Q: The site on the target, endoribonuclease YoeB from Selenomonas, features a phenylalanine on a strand, with helices close by. How does a nanobody meet it?

The target sequence: MKVDNIVFTPESKSDLEYWRSIQAWKTMDRIKALIQDTVQNGYGGIGKPEPLKEKRFQGSWSKRINKEHRLIFRIRNNTLEIVSCRTHYGR

The starting nanobody: QVQLVESGGGLVQAGDSLRLSCAASGRTSSLNAMGWFRQAPGKERERVASIYLFGLITDYADSVKGRFTISRDNAKRTLYLQMNTLKPEDTAVYYCAAKEGEEYDYWGQGTQVTVSS

Co-folded model of the target and the binder:
Amino acid sequence: MKVDNIVFTPESKSDLEYWRSIQAWKTMDRIKALIQDTVQNGYGGIGKPEPLKEKRFQGSWSKRINKEHRLIFRIRNNTLEIVSCRTHYGR
Amino acid sequence: QVQLVESGGGLVQAGDSLRLSCAASGRTSSLNAMGWFRQAPGKERERVASIYLFGLITDYADSVKGRFTISRDNAKRTLYLQMNTLKPEDTAVYYCAAKEGEEYDYWGQGTQVTVSS
Repeated sequence: MKVDNIVFTPESKSDLEYWRSIQAWKTMDRIKALIQDTVQNGYGGIGKPEPLKEKRFQGSWSKRINKEHRLIFRIRNNTLEIVSCRTHYGR
Repeated sequence: QVQLVESGGGLVQAGDSLRLSCAASGRTSSLNAMGWFRQAPGKERERVASIYLFGLITDYADSVKGRFTISRDNAKRTLYLQMNTLKPEDTAVYYCAAKEGEEYDYWGQGTQVTVSS
């Protein structure tokens, strides 16, 4: 599987803006490393990749950013779509 | 609308360095990515390098990894391609491009790079 294009969803852009706004540079570096690894290794590689079982995430996988947060992504047509990079809590 | 204007191309010898510039104007805040593409005579246009989201992610074609560096000056709204250790196979028209979504929809007119042996 060869990735030659990356797309960030509105949610993932907002997540990255959040991390930048609080100067979470270690988190930003980890997200960068996960994305670069995913371009090379797809659904394998670092971050303990796991497929997501929920139907709304069909075809998506996660890679671990830290204890609280996951990178949610999917690959289709040689495009890596970054869906989310911050776990959102809410009820 | 986004407008892109390339500069910095020219004729150089193998082993030389060259820096391309791309001035961006218009509504650049919505861009997902910018990149450099090239097209040699008789060949399809190929991606050379991409830069995403404020410079967070860069990505390179295998043929240029370690030799070319993409960067962006956000204050000047200018994209750069630093090309080191140039080879005759790098000869091509180089295009600056940008995308808001999945596809690159904004393109410059191109700048010629010729590397003689």

A: All structures and outcomes here are computed, with no experiment behind them. Numbering runs sequentially along each chain, without an antibody scheme. The phenylalanine is target F8, touched by the binder's Y52 and L53 in CDR2, while CDR3 meets the same strand at N5 to V7. Each step changes the template, the best design so far.

Q: Is binding impaired by I57→N in CDR2?

A: Yes, it is predicted to suffer. I57 rests against target K32 and I35 on a helix, whereas the asparagine variant has no reliable pose. A polar amide probably suits that greasy surface poorly. The template stays.

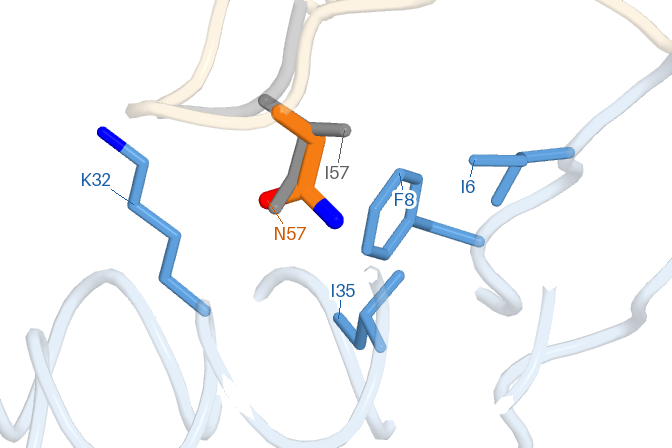
I57→N laid onto the earlier pose near target I6, F8, K32 and I35, with the old side chain gray, the new one orange and target residues blue. These views use one predicted model apiece and draw its polar contacts as dashes; some don't hold up in repeat predictions, and the text doesn't count them.

Q: Does F54→D in CDR2 strengthen or weaken the complex?

A: It strengthens the modelled complex and becomes the template. F54 only grazes target R20, and aspartate has no lasting contact. The pose shifts: binder R47, I57 and D59 gain contacts with target D4, F8 and I6 respectively, while I57 leaves I35. The benefit seems indirect.

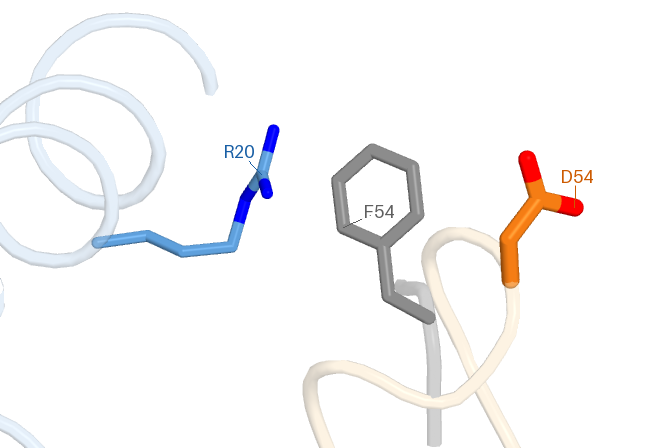
F54→D beside target R20.

Q: What is the verdict on G101→S in CDR3: tighter, looser or the same?

A: About the same, as computed. Neither residue holds the target steadily. Binder N32 gains a hydrogen bond to target K13, while binder R47, D59 and D62 lose contacts. The template stays.

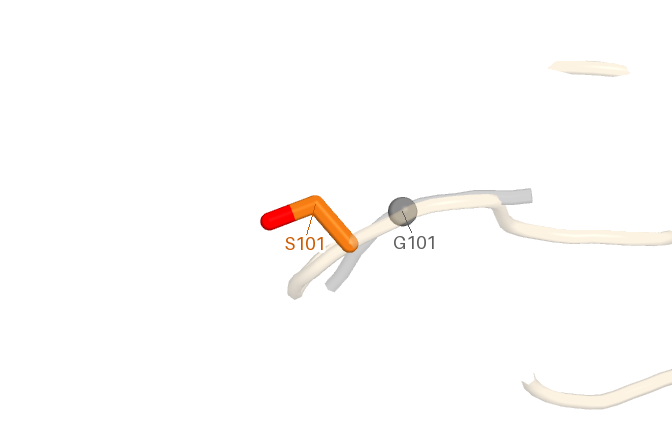
G101→S, with no target residue near enough to draw.

Q: Does K99→T in CDR3 outperform the template?

A: No, it is predicted to be on par and is not kept. Lysine hydrogen-bonds to target N5 and the I6 backbone; the shorter threonine does neither. Binder G101 and N32 pick up bonds to those residues, which may compensate, although R47, D59 and D62 again lose contacts.

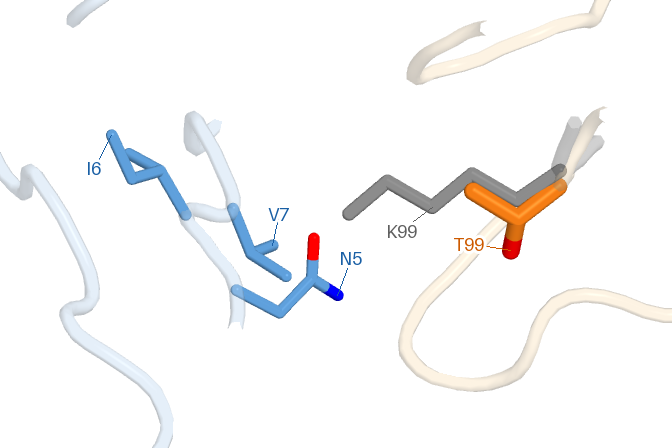
K99→T near target N5, I6 and V7.

Q: Does D59→S in CDR2 leave binding unchanged?

A: No, predicted binding goes up, and this is the new template. Aspartate lies against target I6 and V39; serine merely brushes them and Q36. Removing a charge from beside nonpolar side chains plausibly helps, even though binder T58 loses its backbone bond to Q36.

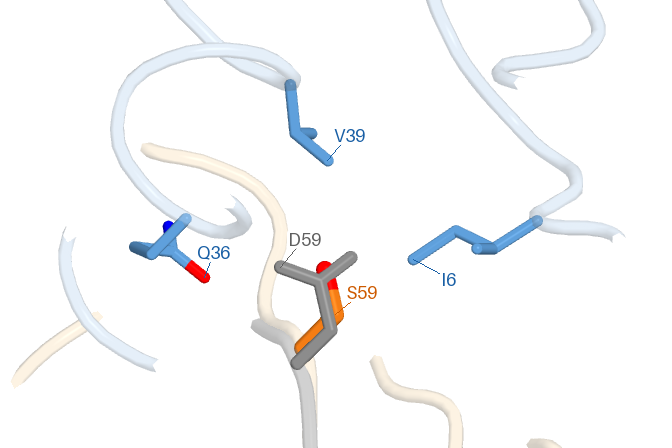
D59→S with target I6, Q36 and V39.

Q: Is binding impaired by E102→R in CDR3?

A: No, it is expected to be preserved. Both residues bond to target N5 through their backbone and touch V7. Arginine adds a salt bridge to target E81, and binder E46 forms one with target K2, without clear benefit. The template stays.

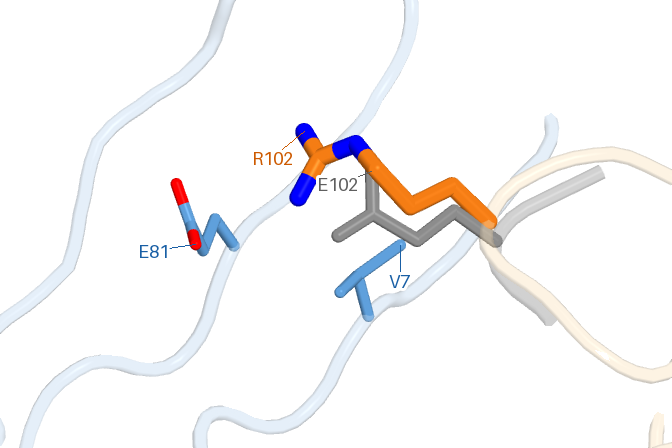
E102→R with target V7 and E81.

Q: Does E102→K strengthen or weaken the complex?

A: It weakens it in the prediction and is dropped. The N5 bond and V7 contact persist, so the contacts do not explain the loss. Charge alone cannot either, since arginine is tolerated.

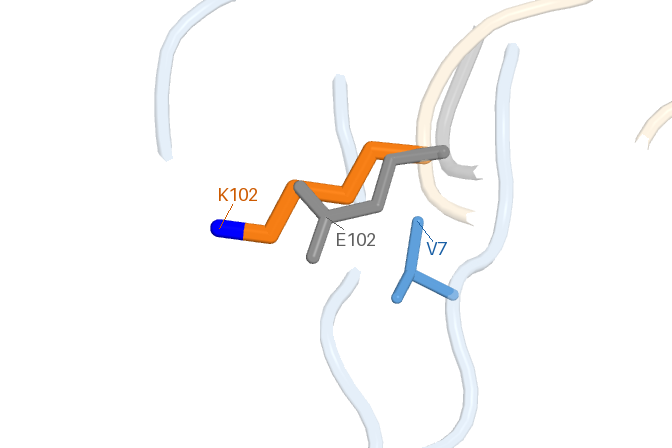
E102→K beside target V7.

Q: Is Y52→M in CDR2 tighter, looser or the same?

A: Far looser, by prediction, so tyrosine stays. It lies against target I6 and F8 and hydrogen-bonds to the I6 backbone. Methionine has neither ring nor hydroxyl, and the variant finds no dependable pose.

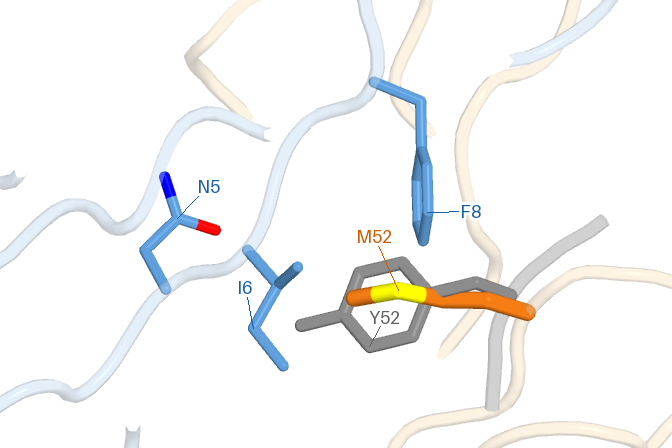
Y52→M near target N5, I6 and F8.

Q: Is it fair to say that Y52→F beats the template?

A: No, it is predicted to fall far short. The ring still meets target I6 and F8, but the backbone bond disappears. Only the hydroxyl is removed, which suggests that this bond is an anchor.

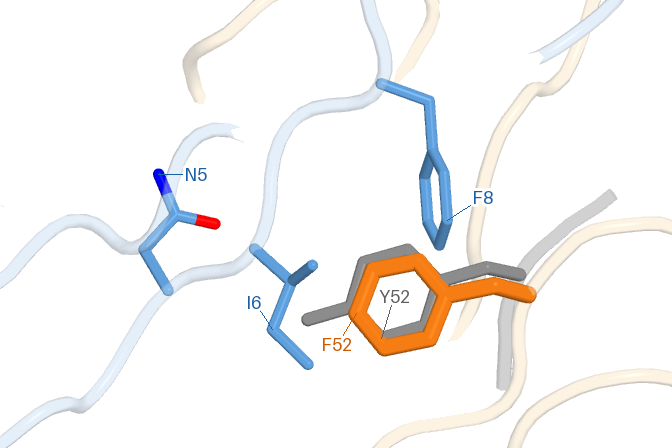
Y52→F with target N5, I6 and F8.

Q: Does L56→G in CDR2 leave binding unchanged?

A: No, computed binding drops sharply, and leucine stays. In this template it leans on target R20, while glycine only skims K32 and Q36. The pose shifts: binder L53 trades target K13 for K32, and Y52 and T58 gain bonds to N5 and Q36. These apparently cannot replace the missing bulk.

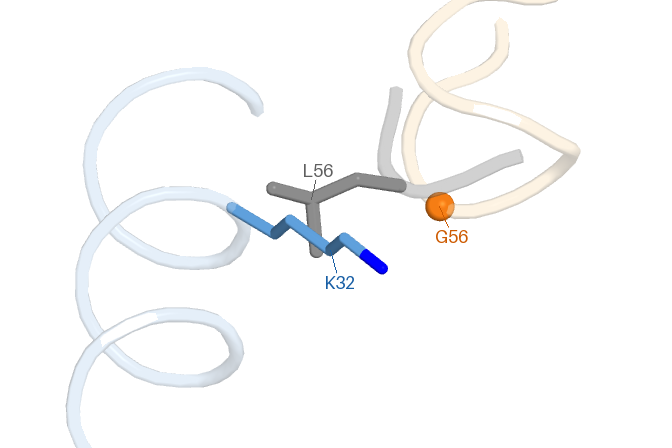
L56→G near target K32, with the old binder laid onto the new pose.

Q: Is binding impaired by L56→F?

A: Not at all; it is predicted to improve, making this the template. Instead of touching target R20, the ring nestles among L16, M28, I31 and K32. That largely nonpolar helical patch probably rewards a bigger hydrophobic group. Binder R47 also gains a bond to the target's D4 backbone.

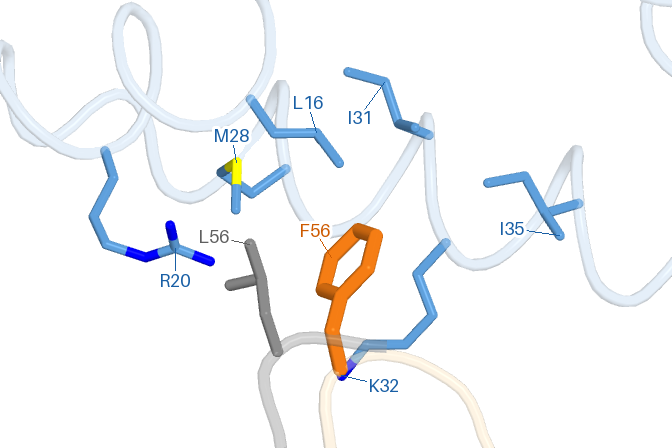
L56→F among target L16, R20, M28, I31, K32 and I35.

Q: Does E102→Y strengthen or weaken the complex?

A: Neither, as modelled, so glutamate stays. Tyrosine keeps the backbone bond to target N5 and the V7 contact, and adds a hydrogen bond to E81. As with arginine, reaching E81 brings no evident gain.

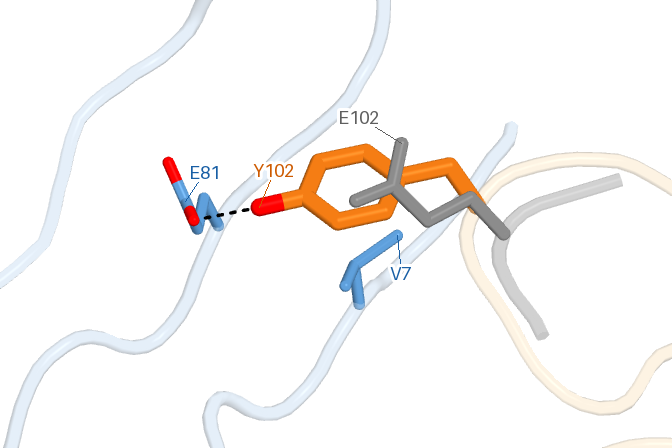
E102→Y with target V7 and E81.

Q: What about Y52→E: tighter, looser or the same?

A: Much looser in the prediction, and it is dropped. No trustworthy pose replaces tyrosine's hold on target I6 and F8. A carboxylate is probably unwelcome against those nonpolar residues and cannot donate a hydrogen bond.

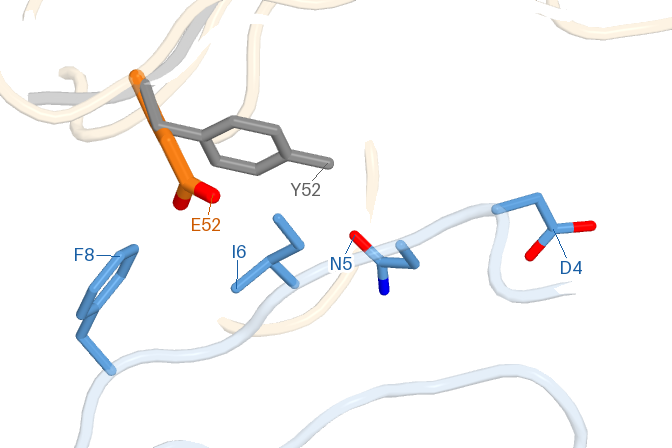
Y52→E laid onto the earlier pose near target D4, N5, I6 and F8.

Q: Does the E102→T variant outperform the template?

A: No, its computed performance is level, and the template stays. Threonine retains the V7 contact and the bond to target N5, which uses the binder's backbone and so needs no particular side chain.

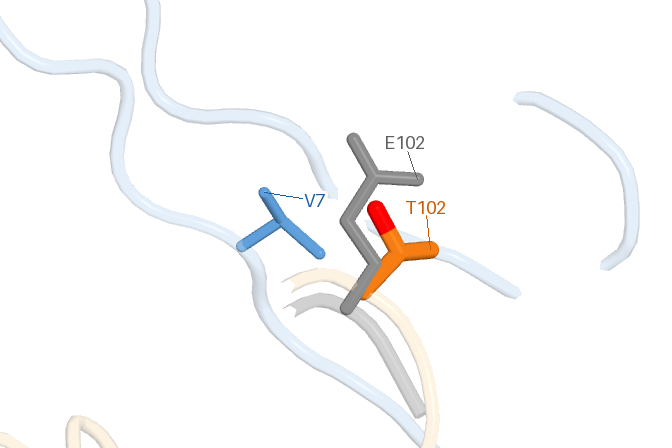
E102→T beside target V7.

Q: Does Y52→L leave binding unchanged?

A: No, predicted binding falls steeply, and tyrosine stays. Leucine touches target I6 but loses F8 and the hydrogen bond. Binder F56 leaves target I31, R47 switches from the D4 backbone to that of V3, and T58 bonds to Q36. Hydrophobicity alone seems insufficient here.

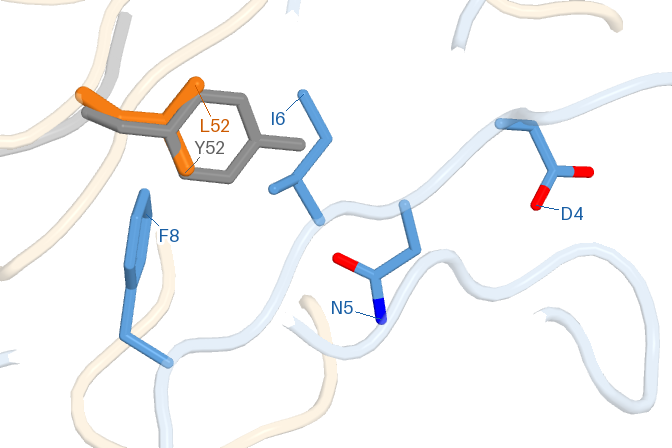
Y52→L with target D4, N5, I6 and F8.

Q: Is binding impaired by L53→Y in CDR2?

A: Yes, severely, according to the prediction. Leucine fits against target F8 and K13, whereas tyrosine loses both and meets L16. The ring may be too large for that space. Leucine stays.

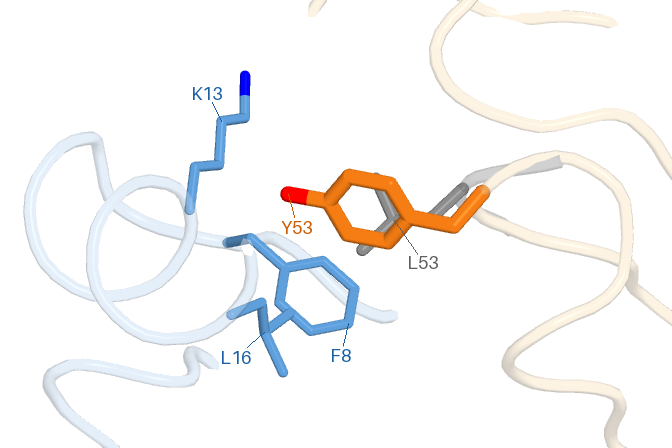
L53→Y with target F8, K13 and L16.

Q: Does F56→D strengthen or weaken the complex?

A: It greatly weakens the modelled complex and is dropped. Aspartate gives up the packing on target L16, M28, I31 and K32 for a salt bridge to R20 and a bond from its backbone to K32. Binder I57 moves from K32 to F8, and R47 loses its D4 bond. The polar links seem a poor substitute for nonpolar burial.

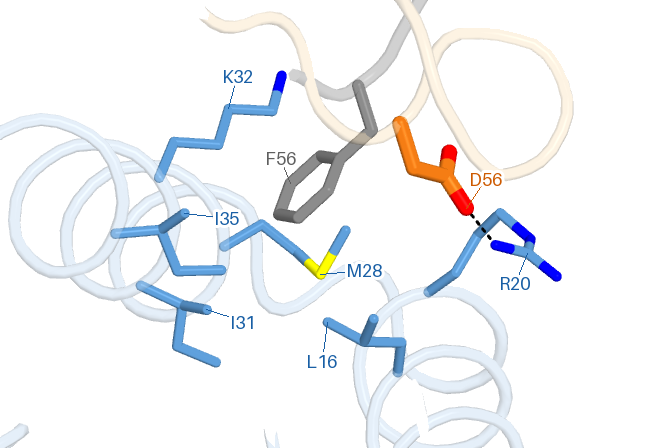
F56→D among target L16, R20, M28, I31, K32 and I35.

Q: With F56 now in the template, is Y52→F tighter, looser or the same?

A: Again far looser, as predicted. Contact with target I6 and F8 survives, but the I6 bond goes. Binder R47 loses its D4 bond while T58 gains one to Q36. The fuller packing at 56 apparently cannot cover for the hydroxyl.

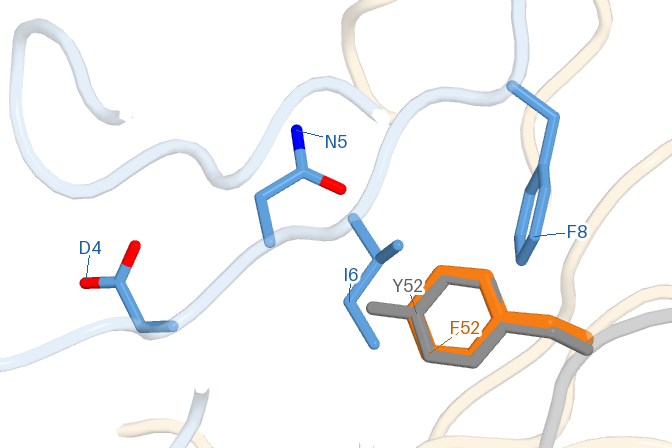
Y52→F with target D4, N5, I6 and F8.

Q: Which design comes out best overall?

A: The one carrying F54→D + L56→F + D59→S, predicted to bind far better than the start, with a confidently modelled interface.

Its sequence: QVQLVESGGGLVQAGDSLRLSCAASGRTSSLNAMGWFRQAPGKERERVASIYLDGFITSYADSVKGRFTISRDNAKRTLYLQMNTLKPEDTAVYYCAAKEGEEYDYWGQGTQVTVSS

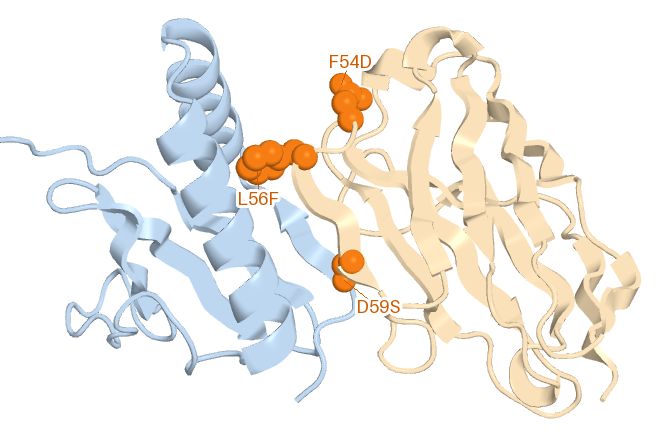
The final complex, with the target pale blue, the binder pale orange and side chains that differ from the start as orange spheres.

Q: What does this target want from a binder?

A: The predictions favor a CDR2 that grips both strand and helices. Binder position 52 wants tyrosine, with its ring on target I6 and F8 and its hydroxyl bonded to the I6 backbone. Position 53 prefers leucine to tyrosine against F8 and K13, 56 wants a large hydrophobic ring among L16, M28, I31 and K32, and 57 suits isoleucine against K32 and I35. Aspartate is favored over phenylalanine at 54, and serine over aspartate at 59.

Around that core, framework R47 and K65 bond to target D4 and Q40. CDR3 holds the strand near N5 and tolerates several changes at 99, 101 and 102, though not lysine at 102. The predictions argue against replacing Y52, stripping the side chain from 56, or trading nonpolar packing at 56 and 57 for polar groups.